Editing a nanobody against a sugar isomerase domain-containing protein

Our target was a sugar isomerase domain-containing protein from a Hydrogenedentes bacterium: MCKRRGRFSTRLNPPKSEPIHAAADLIARSLIKNGVWHVFGAGHSHLIAEEAYSRMGGLAPVNAVLFPPLMLHEGPVSARRMARIPGIAKVLFERADLRPGEVLTIISNSGRDAVPIEMALLAREKGVSTVAVTSLAQARLAKNSPGFNVKLFEICDVVIDNCTGEGDAALKITGTESLVGPMSTLAGVAVIQQITYLIARAFVESGREAPVFRSVHAAGGEQWNARLVQVFGARAHLR

The starting nanobody, numbered sequentially along its chain, was: DVQLQASGGGSVQAGGSLRLSCVASQNISDKYLLGWYRQVPGSQRERVALISNDYINYAGSVEGRFTISRDNAKNSIYLQMNNLKPEDSAVYYCRAVLRYGYWGQGTQVTVSS

Here is the predicted structure of the unmutated complex.
């Protein structure tokens, strides 16, 4: 049995349970009605969208809204600049095929950039509910983008504070002014997996089989996973 | 710009009810996130209730006692406050959010023991 825990995991301030349950309930109701859970983040926040997407122990009806210029693949400086350009979100939104009654979860620490904000506005216009995973401490300190007087957390239906501080990095080392150990990805991954667990539980409690990928080493796991891909693959872009 | 006019505050004894109203100067379509917030002197404004097209959200302290609603034909949102407690005493503000967020002026609610 591995008993080691990293210093980051023992130092995380846990997000509040109420917003996580609210998000899970909202998403579960959509998925039970054959909806898809859409997840988006720019820059390092895209990692949290990928954590929700197409893995053992994760939900099958999840669509990660991935766009390489906004991720790390084309360069993180360019991605940061791209995330501030108004109008890009419309292209992503049209490609993602979000439908009324579905849920879009947006991950953004400051929630100040044009793309995350516009994704939330476009979702509301289409009748898609919105969940923000953000840092309230960072969001309140950040300057608003031109053309807005609100942050992402002021727009979304459900807001989950990841409880990270200013600058995200939390660890001091004697001999440098730099803080080390950004916490927001760790917190965001924990939030996503808590939501996933609660959704799976909601399926079971409603008398339904939860659409969760199984280990390929479990009995019948490969056949089960193939069925999930057959059912959800087109909407979740699994192929 | 959206102007918001809040009303319906007043004094009531514990256990009583009040209904707050907020009228917008223009169409507050299904695109807006609408809500009620409250503030006691020396504290931050805190969320009480939000309503959007697909979702209603309440603060845990008011869940089951307060009901938010909207009437799009009247450009209005409401907060029905039942079983009021002294800790509900505050200035209540309505808000409408789209690309910009707009605040109404406050309306005082005072609940006496």
């Amino acid at each position: 049995m591995c008993k080691r825990r990293g210093r980051f995991s023992t130092r995380l301030n846990p997000p509040k349970s109420e917003p996580i349950h609210a998000a899970a309930d909202l998403i579960a109701r959509s998925l039970i009605k054959n909806g898809v859970w859409h997840v988006f983040g720019a820059g390092h926040s895209h990692l949290i969208a990928e954590e929700a997407y197409s893995r053992m122990g994760g939900l099958a009806p999840v669509n990660a809204v991935l766009f390489p210029p906004l991720m790390l693949h084309e360069g993180p400086v360019s991605a940061r600049r791209m995330a501030r350009i108004p109008g890009i979100a419309k292209v992503l939104f049209e490609r993602a095929d979000l439908r009324p009654g579905e849920v879009l979860t947006i991950i953004s620490n400051s929630g100040r950039d044009a793309v995350p904000i516009e994704m939330a506005l476009l979702a509301r216009e289409k009748g898609v509910s919105t969940v923000a995973v953000t840092s309230l401490a960072q969001a309140r300190l950040a300057k608003n983008s031109p053309g807005f007087n609100v942050k992402l957390f002021e727009i979304c239906d459900v807001v989950i504070d990841n409880c990270t501080g200013e600058g995200d990095a939390a660890l001091k080392i004697t001999g440098t002014e730099s803080l080390v150990g950004p916490m927001s990805t760790l917190a965001g991954v924990a939030v996503i997996q808590q939501i996933t667990y609660l959704i799976a539980r909601a399926f079971v409690e409603s008398g339904r089989e939860a659409p969760v990928f199984r280990s390929v080493h479990a009995a019948g796991g490969e056949q089960w996973n193939a069925r999930l891909v057959q059912v959800f693959g087109a909407r979740a872009h699994l192929r | 710009d959206v102007q918001l006019q809040a009303s319906g505050g007043g004094s009531v004894q514990a256990g009583g009810s009040l209904r707050l109203s907020c009228v917008a100067s223009q169409n507050i379509s299904d695109k807006y996130l609408l809500g009620w917030y409250r503030q006691v002197p020396g504290s931050q404004r805190e969320r009480v209730a939000l309503i959007s097209n697909d979702y209603i959200n309440y603060a845990g302290s008011v869940e089951g006692r307060f009901t938010i609603s909207r009437d799009n034909a009247k450009n209005s949102i409401y907060l029905q406050m039942n079983n009021l407690k002294p800790e509900d005493s505050a200035v209540y503000y309505c808000r409408a959010v789209l690309r910009y967020g707009y605040w109404g002026q406050g309306t005082q609610v005072t609940v006496s023991s």

Every structure here was generated by a model, and every effect on binding was predicted from those structures rather than measured.

We began in the nanobody's CDR1 loop, with D to N at position 30, and predicted affinity was higher. The aspartate had made no consistent contact with the target, and the asparagine only grazed the target's R124. This edit removed a negative charge while keeping nearly the same shape, so the benefit may have come through electrostatics or the loop's conformation, but so faint a contact did not explain it. The variant became the parent, the design on which the next edit was made.

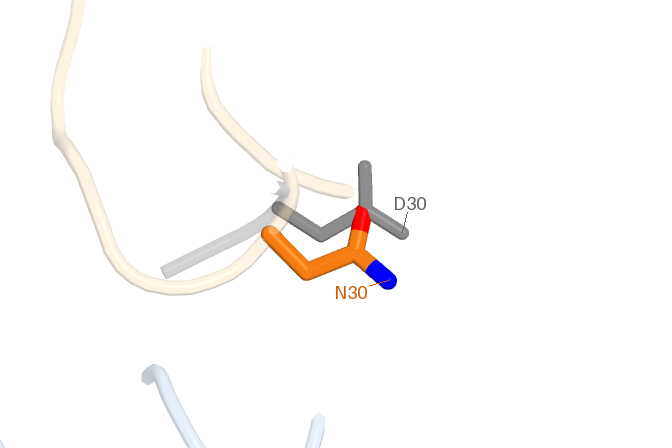
D to N at position 30, with the old side chain gray and the new one orange; target residues, blue in close-ups, were too distant to be drawn here. Here and below, any dashes link polar atoms that lie close in one sampled model; only those that persist from model to model count as bonds in the text.

The second round went to CDR2, with Y to I at position 55. This was a far poorer predicted binder than the parent. The tyrosine had lain against the target's L26, in a helix, along with D157 in a loop and V158 in a strand. Isoleucine kept L26 and D157 but no longer reached V158, and a new hydrogen bond from the binder's S52 to the target's R124 did not make up the difference. In this parent, the broad ring seemed to cover the patch better than a short, branched side chain. The tyrosine stayed.

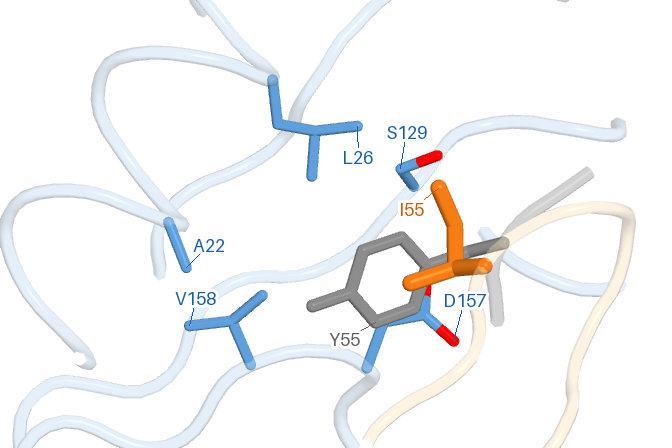
Y to I at position 55, beside the target's L26, D157 and V158.

Next came a pair of edits in CDR3, Y to F at position 100 and G to A at position 101. Predicted affinity was about the same. Lacking a hydroxyl, phenylalanine gave up the hydrogen bond to the backbone of the target's G147, but it still rested against the loop of G147, F148 and N149. Alanine kept the bond that glycine had made to the target's N149, which used the binder's backbone. Elsewhere, the binder's R95 traded its salt bridge with the target's E154 for a hydrogen bond to that residue's backbone. The hydroxyl looked dispensable, at least in this pairing, and neither edit was kept.

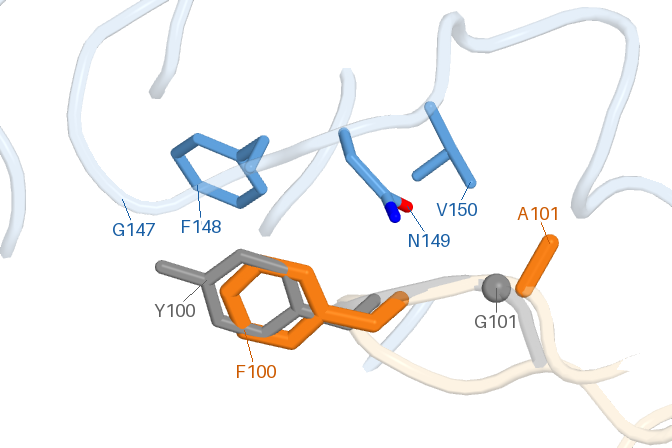
Y to F at position 100 and G to A at position 101, with the target's G147, F148, N149 and V150.

Round four combined Y to H at position 55, in CDR2, with R to L at position 99, in CDR3. The result was expected to be a much weaker binder. In the parent, Y55 covered the patch around the target's L26, while R99 formed a salt bridge with the target's E118 and leaned on G147 and F148. Histidine offered a smaller ring, and leucine had no charge to pair with a glutamate. But the variant could not be placed reliably on the target, so there were no new contacts to read, and this round could not divide the blame. Both edits were dropped.

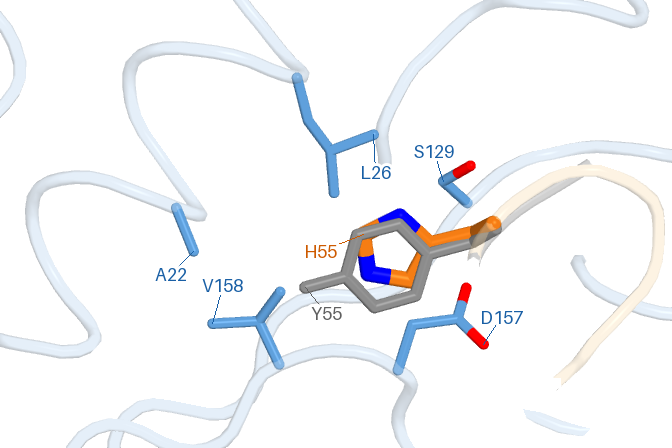
Y to H at position 55, with the variant laid onto the parent's pose near the target's L26, D157 and V158.

Back in CDR1, Y to N at position 32 gave a poorer predicted binder. Both side chains merely brushed the target's R124, and the visible changes lay elsewhere. The binder's K31 exchanged its salt bridge with the target's E125 for a hydrogen bond to that residue's backbone. The binder's R99 also came away from the target's F148, and its Y100 lost the bond to the target's G147. In return, the binder's L33 met the target's R124, and its N57 bonded to the target's backbone at D157. Perhaps the tyrosine had helped to position the binding loops. The parent was unchanged.

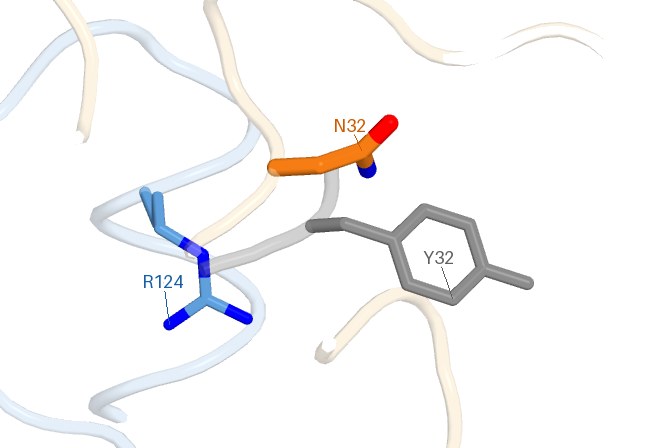
Y to N at position 32, near the target's R124.

Round six tried Y to H at position 55 by itself, and predicted affinity was lower. Histidine held on to the target's L26 and D157 but lost V158, while the backbone of the binder's V97 gained a hydrogen bond to the target's R124. A smaller, more polar ring was plausibly a poorer match for the leucine and valine. The loss was milder than in round four, suggesting that leucine at 99 had added to the damage there. Histidine was not carried forward.

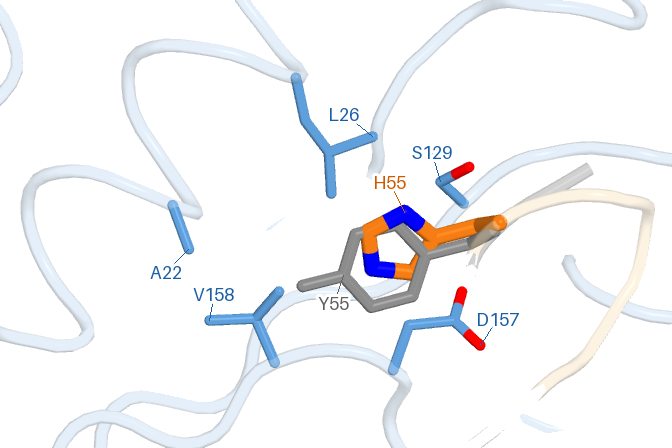
Y to H at position 55 alone, with the target's L26, D157 and V158.

With L to P at position 33, in CDR1, the nanobody was expected to be a far weaker binder. The leucine had made a hydrophobic contact with the target's I155, and with proline no trustworthy bound arrangement emerged. Proline's ring restricts the backbone and removes its amide hydrogen, so the edit may have distorted the binder as well as taking away leucine's reach. Leucine remained.

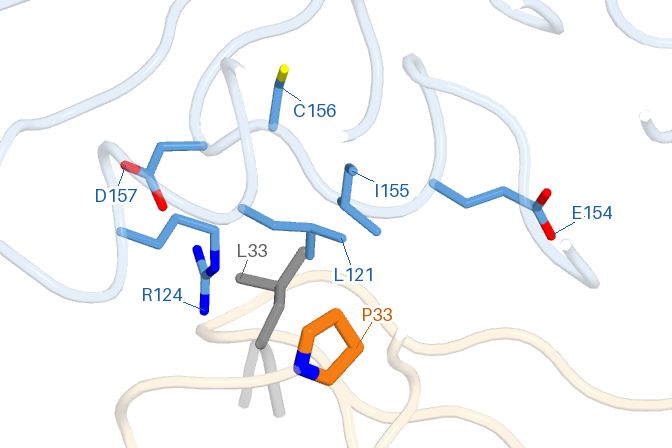
L to P at position 33, with the target's L121, R124, E154 and I155 among the residues drawn.

Round eight put in Y to L at position 55, and predicted affinity came out much lower. Leucine touched the target's L26 and D157 but missed V158, just as isoleucine had. A hydrogen bond appeared between the binder's N57 and the backbone of the target's D157, without rescuing the design. Apparently being hydrophobic was not enough at position 55 in this parent, and the edit was discarded.

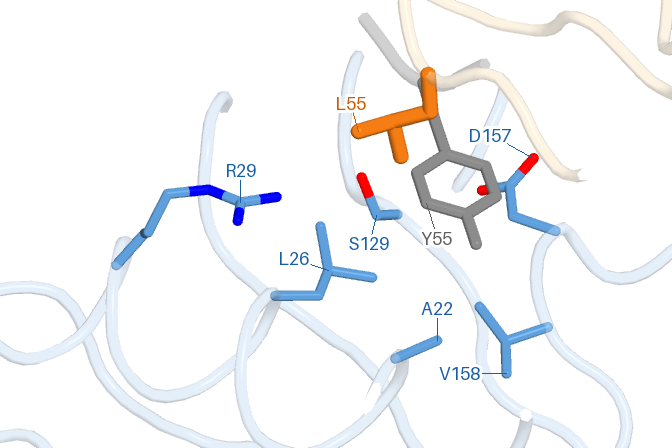
Y to L at position 55, near the target's L26, R29, D157 and V158.

Also in CDR2, L to N at position 50 left predicted affinity essentially unchanged. The leucine had only skimmed the target's D157, and the asparagine made no lasting contact. There was probably little to lose here by swapping a nonpolar side chain for a polar one. The parent kept its leucine.

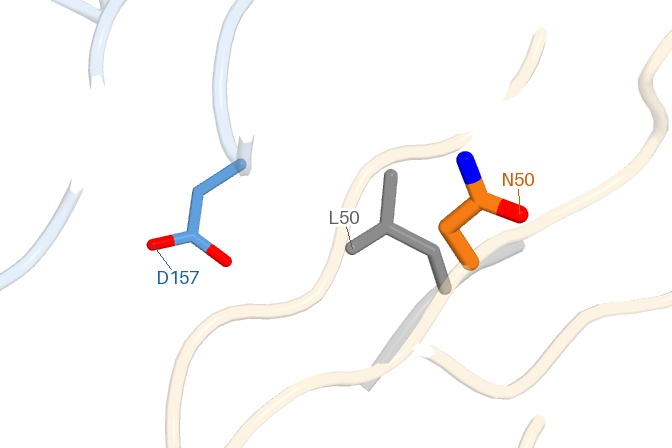
L to N at position 50, beside the target's D157.

Round ten was R to N at position 99, in CDR3, and it gave about as good a predicted binder as the parent. The salt bridge to the target's E118 disappeared. However, asparagine stayed against the target's F148, hydrogen-bonded to the backbone of G147, and made a backbone-to-backbone bond with N149, while the binder's Y100 lost its own bond to G147. The new bonds to this loop may have offset the lost charge pair. With no clear gain, arginine stayed.

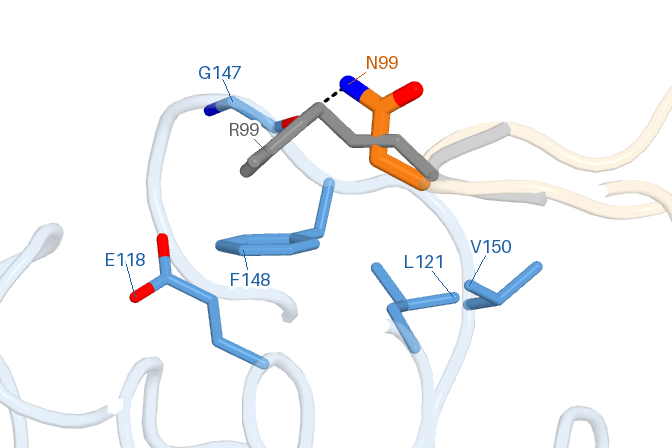
R to N at position 99, with the target's E118, G147 and F148.

Then came Y to W at position 55, which was expected to make a weaker binder. Tryptophan kept the target's L26 and V158 and extended to R29, but it gave up D157. So neither a larger ring nor contact with V158 was sufficient. Of the residues tried here in this parent, only tyrosine touched L26, D157 and V158 together, which may have been its advantage. It was retained.

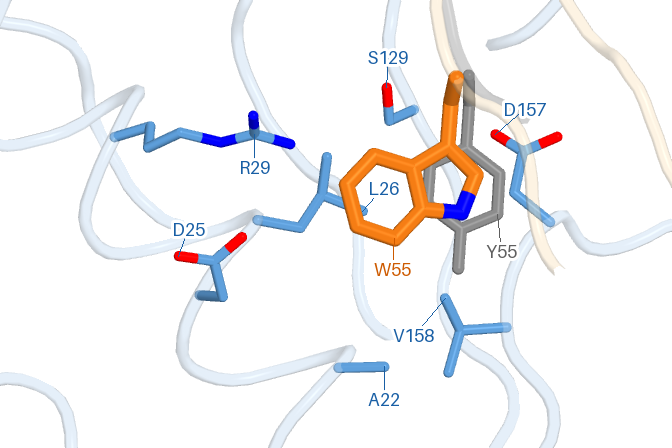
Y to W at position 55, among the target's D25, L26, R29, D157 and V158.

In round twelve, L to K at position 98, in CDR3, produced a better predicted binder. Leucine had sat against the target's L121, whereas lysine made only glancing contacts with L121, E125, V150 and I155. Its long, flexible chain and positive tip may have suited a surface where nonpolar residues lay beside a glutamate. That reading was tentative, since no new salt bridge appeared and the binder's K31 lost the one it had with E125. This variant, carrying N30 and K98, became the parent.

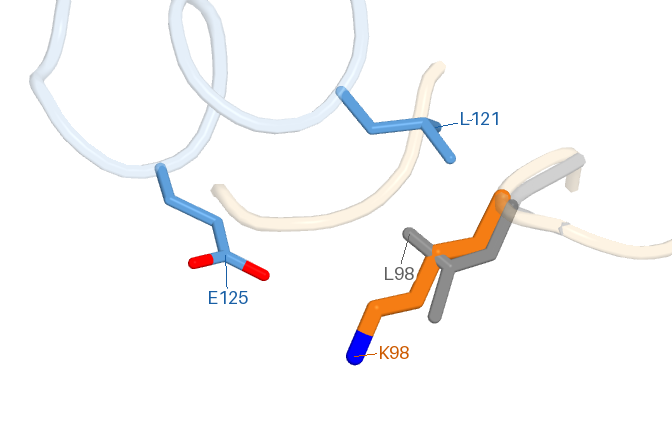
L to K at position 98, near the target's L121 and E125.

Round thirteen paired two edits in CDR2, Y to I at position 55 and N to L at position 57. Predicted affinity was far higher. Isoleucine again met the target's L26 and D157 without V158, while leucine settled against D157, which the asparagine had scarcely reached. The changes spread further: the binder's L33 met the target's R124, and in the binder's framework Q44 came against the target's R140 and R47 hydrogen-bonded to the backbone of C156. Meanwhile, the binder's R99 and Y100 lost some packing against the target's loop at G147 and F148.

This suggested that the nanobody had seated itself a little differently. Isoleucine at 55 had been very costly in round two, so its surroundings, now including L57 and K98, evidently mattered. The gain belonged to the pair, and both edits went into the new parent.

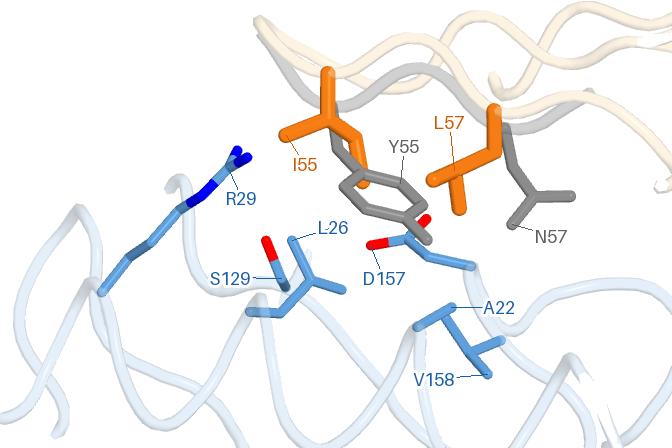
Y to I at position 55 and N to L at position 57, with the target's L26, R29, D157 and V158.

The following round made the reverse edit, I to Y at position 55, and the result was a far poorer predicted binder. Tyrosine did not recover its old place. It lay against the target's S129 instead of L26 and D157, and the binder's S52 lost its hydrogen bond to D157. With L57 present, the large ring may no longer have fitted its former site. This single edit showed that isoleucine mattered to the new parent's predicted affinity, and it was kept.

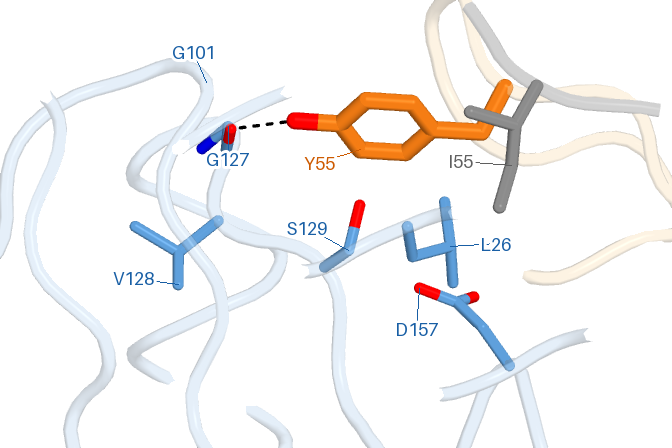
I to Y at position 55, with the target's L26, G127, V128, S129 and D157.

In CDR3, V to I at position 97 made little difference to predicted affinity. Valine had lightly touched the target's V150, E154 and I155, and isoleucine, one carbon larger, made firmer contact with I155. That closer hydrophobic fit brought no evident benefit, and the edit was not adopted.

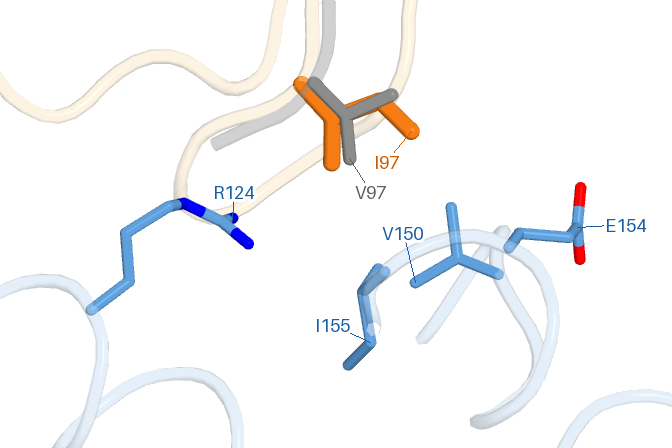
V to I at position 97, near the target's R124, V150, E154 and I155.

The best design overall was therefore the one from round thirteen, a far better predicted binder than the start, with a confidently modelled interface. It carried D to N at position 30, Y to I at position 55, N to L at position 57 and L to K at position 98.

Its sequence was: DVQLQASGGGSVQAGGSLRLSCVASQNISNKYLLGWYRQVPGSQRERVALISNDIILYAGSVEGRFTISRDNAKNSIYLQMNNLKPEDSAVYYCRAVKRYGYWGQGTQVTVSS

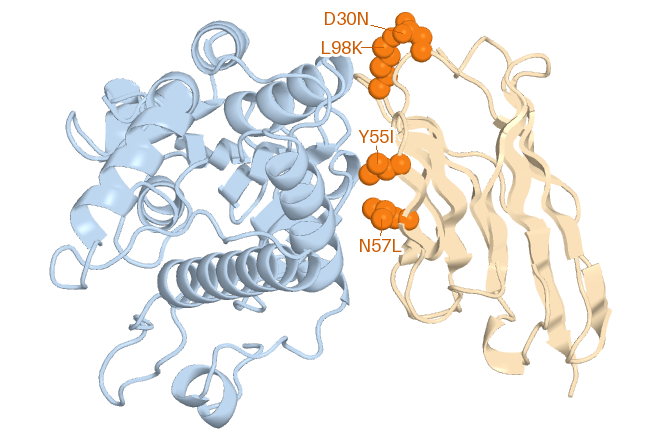
The whole final complex, with the target pale blue, the binder pale orange and the side chains that differ from the start as orange spheres.

So what did this target want from a binder? Above all, the predictions favored isoleucine at 55 together with leucine at 57, aliphatic side chains that between them covered the target's L26 and D157. Around them, the binder's S52 and R47 hydrogen-bonded to the target's loop at C156 and D157. The favored design also set a hydrophobic L33 against the target's I155 and R124, and a positive R95 against E154, although R47, S52 and R95 were never themselves edited. Along the target's loop from G147 to N149, the predictions accepted arginine or asparagine at binder position 99, and either tyrosine and glycine or phenylalanine and alanine at 100 and 101. Where contact was light, they preferred neutral asparagine to aspartate at 30 and lysine to leucine at 98.

The predictions disfavored proline at 33, asparagine in place of tyrosine at 32, and histidine at 55, especially alongside leucine at 99. They also argued against choosing position 55 in isolation: tyrosine was the best residue tried there with asparagine at 57, while isoleucine was far ahead of it in the design with leucine at 57.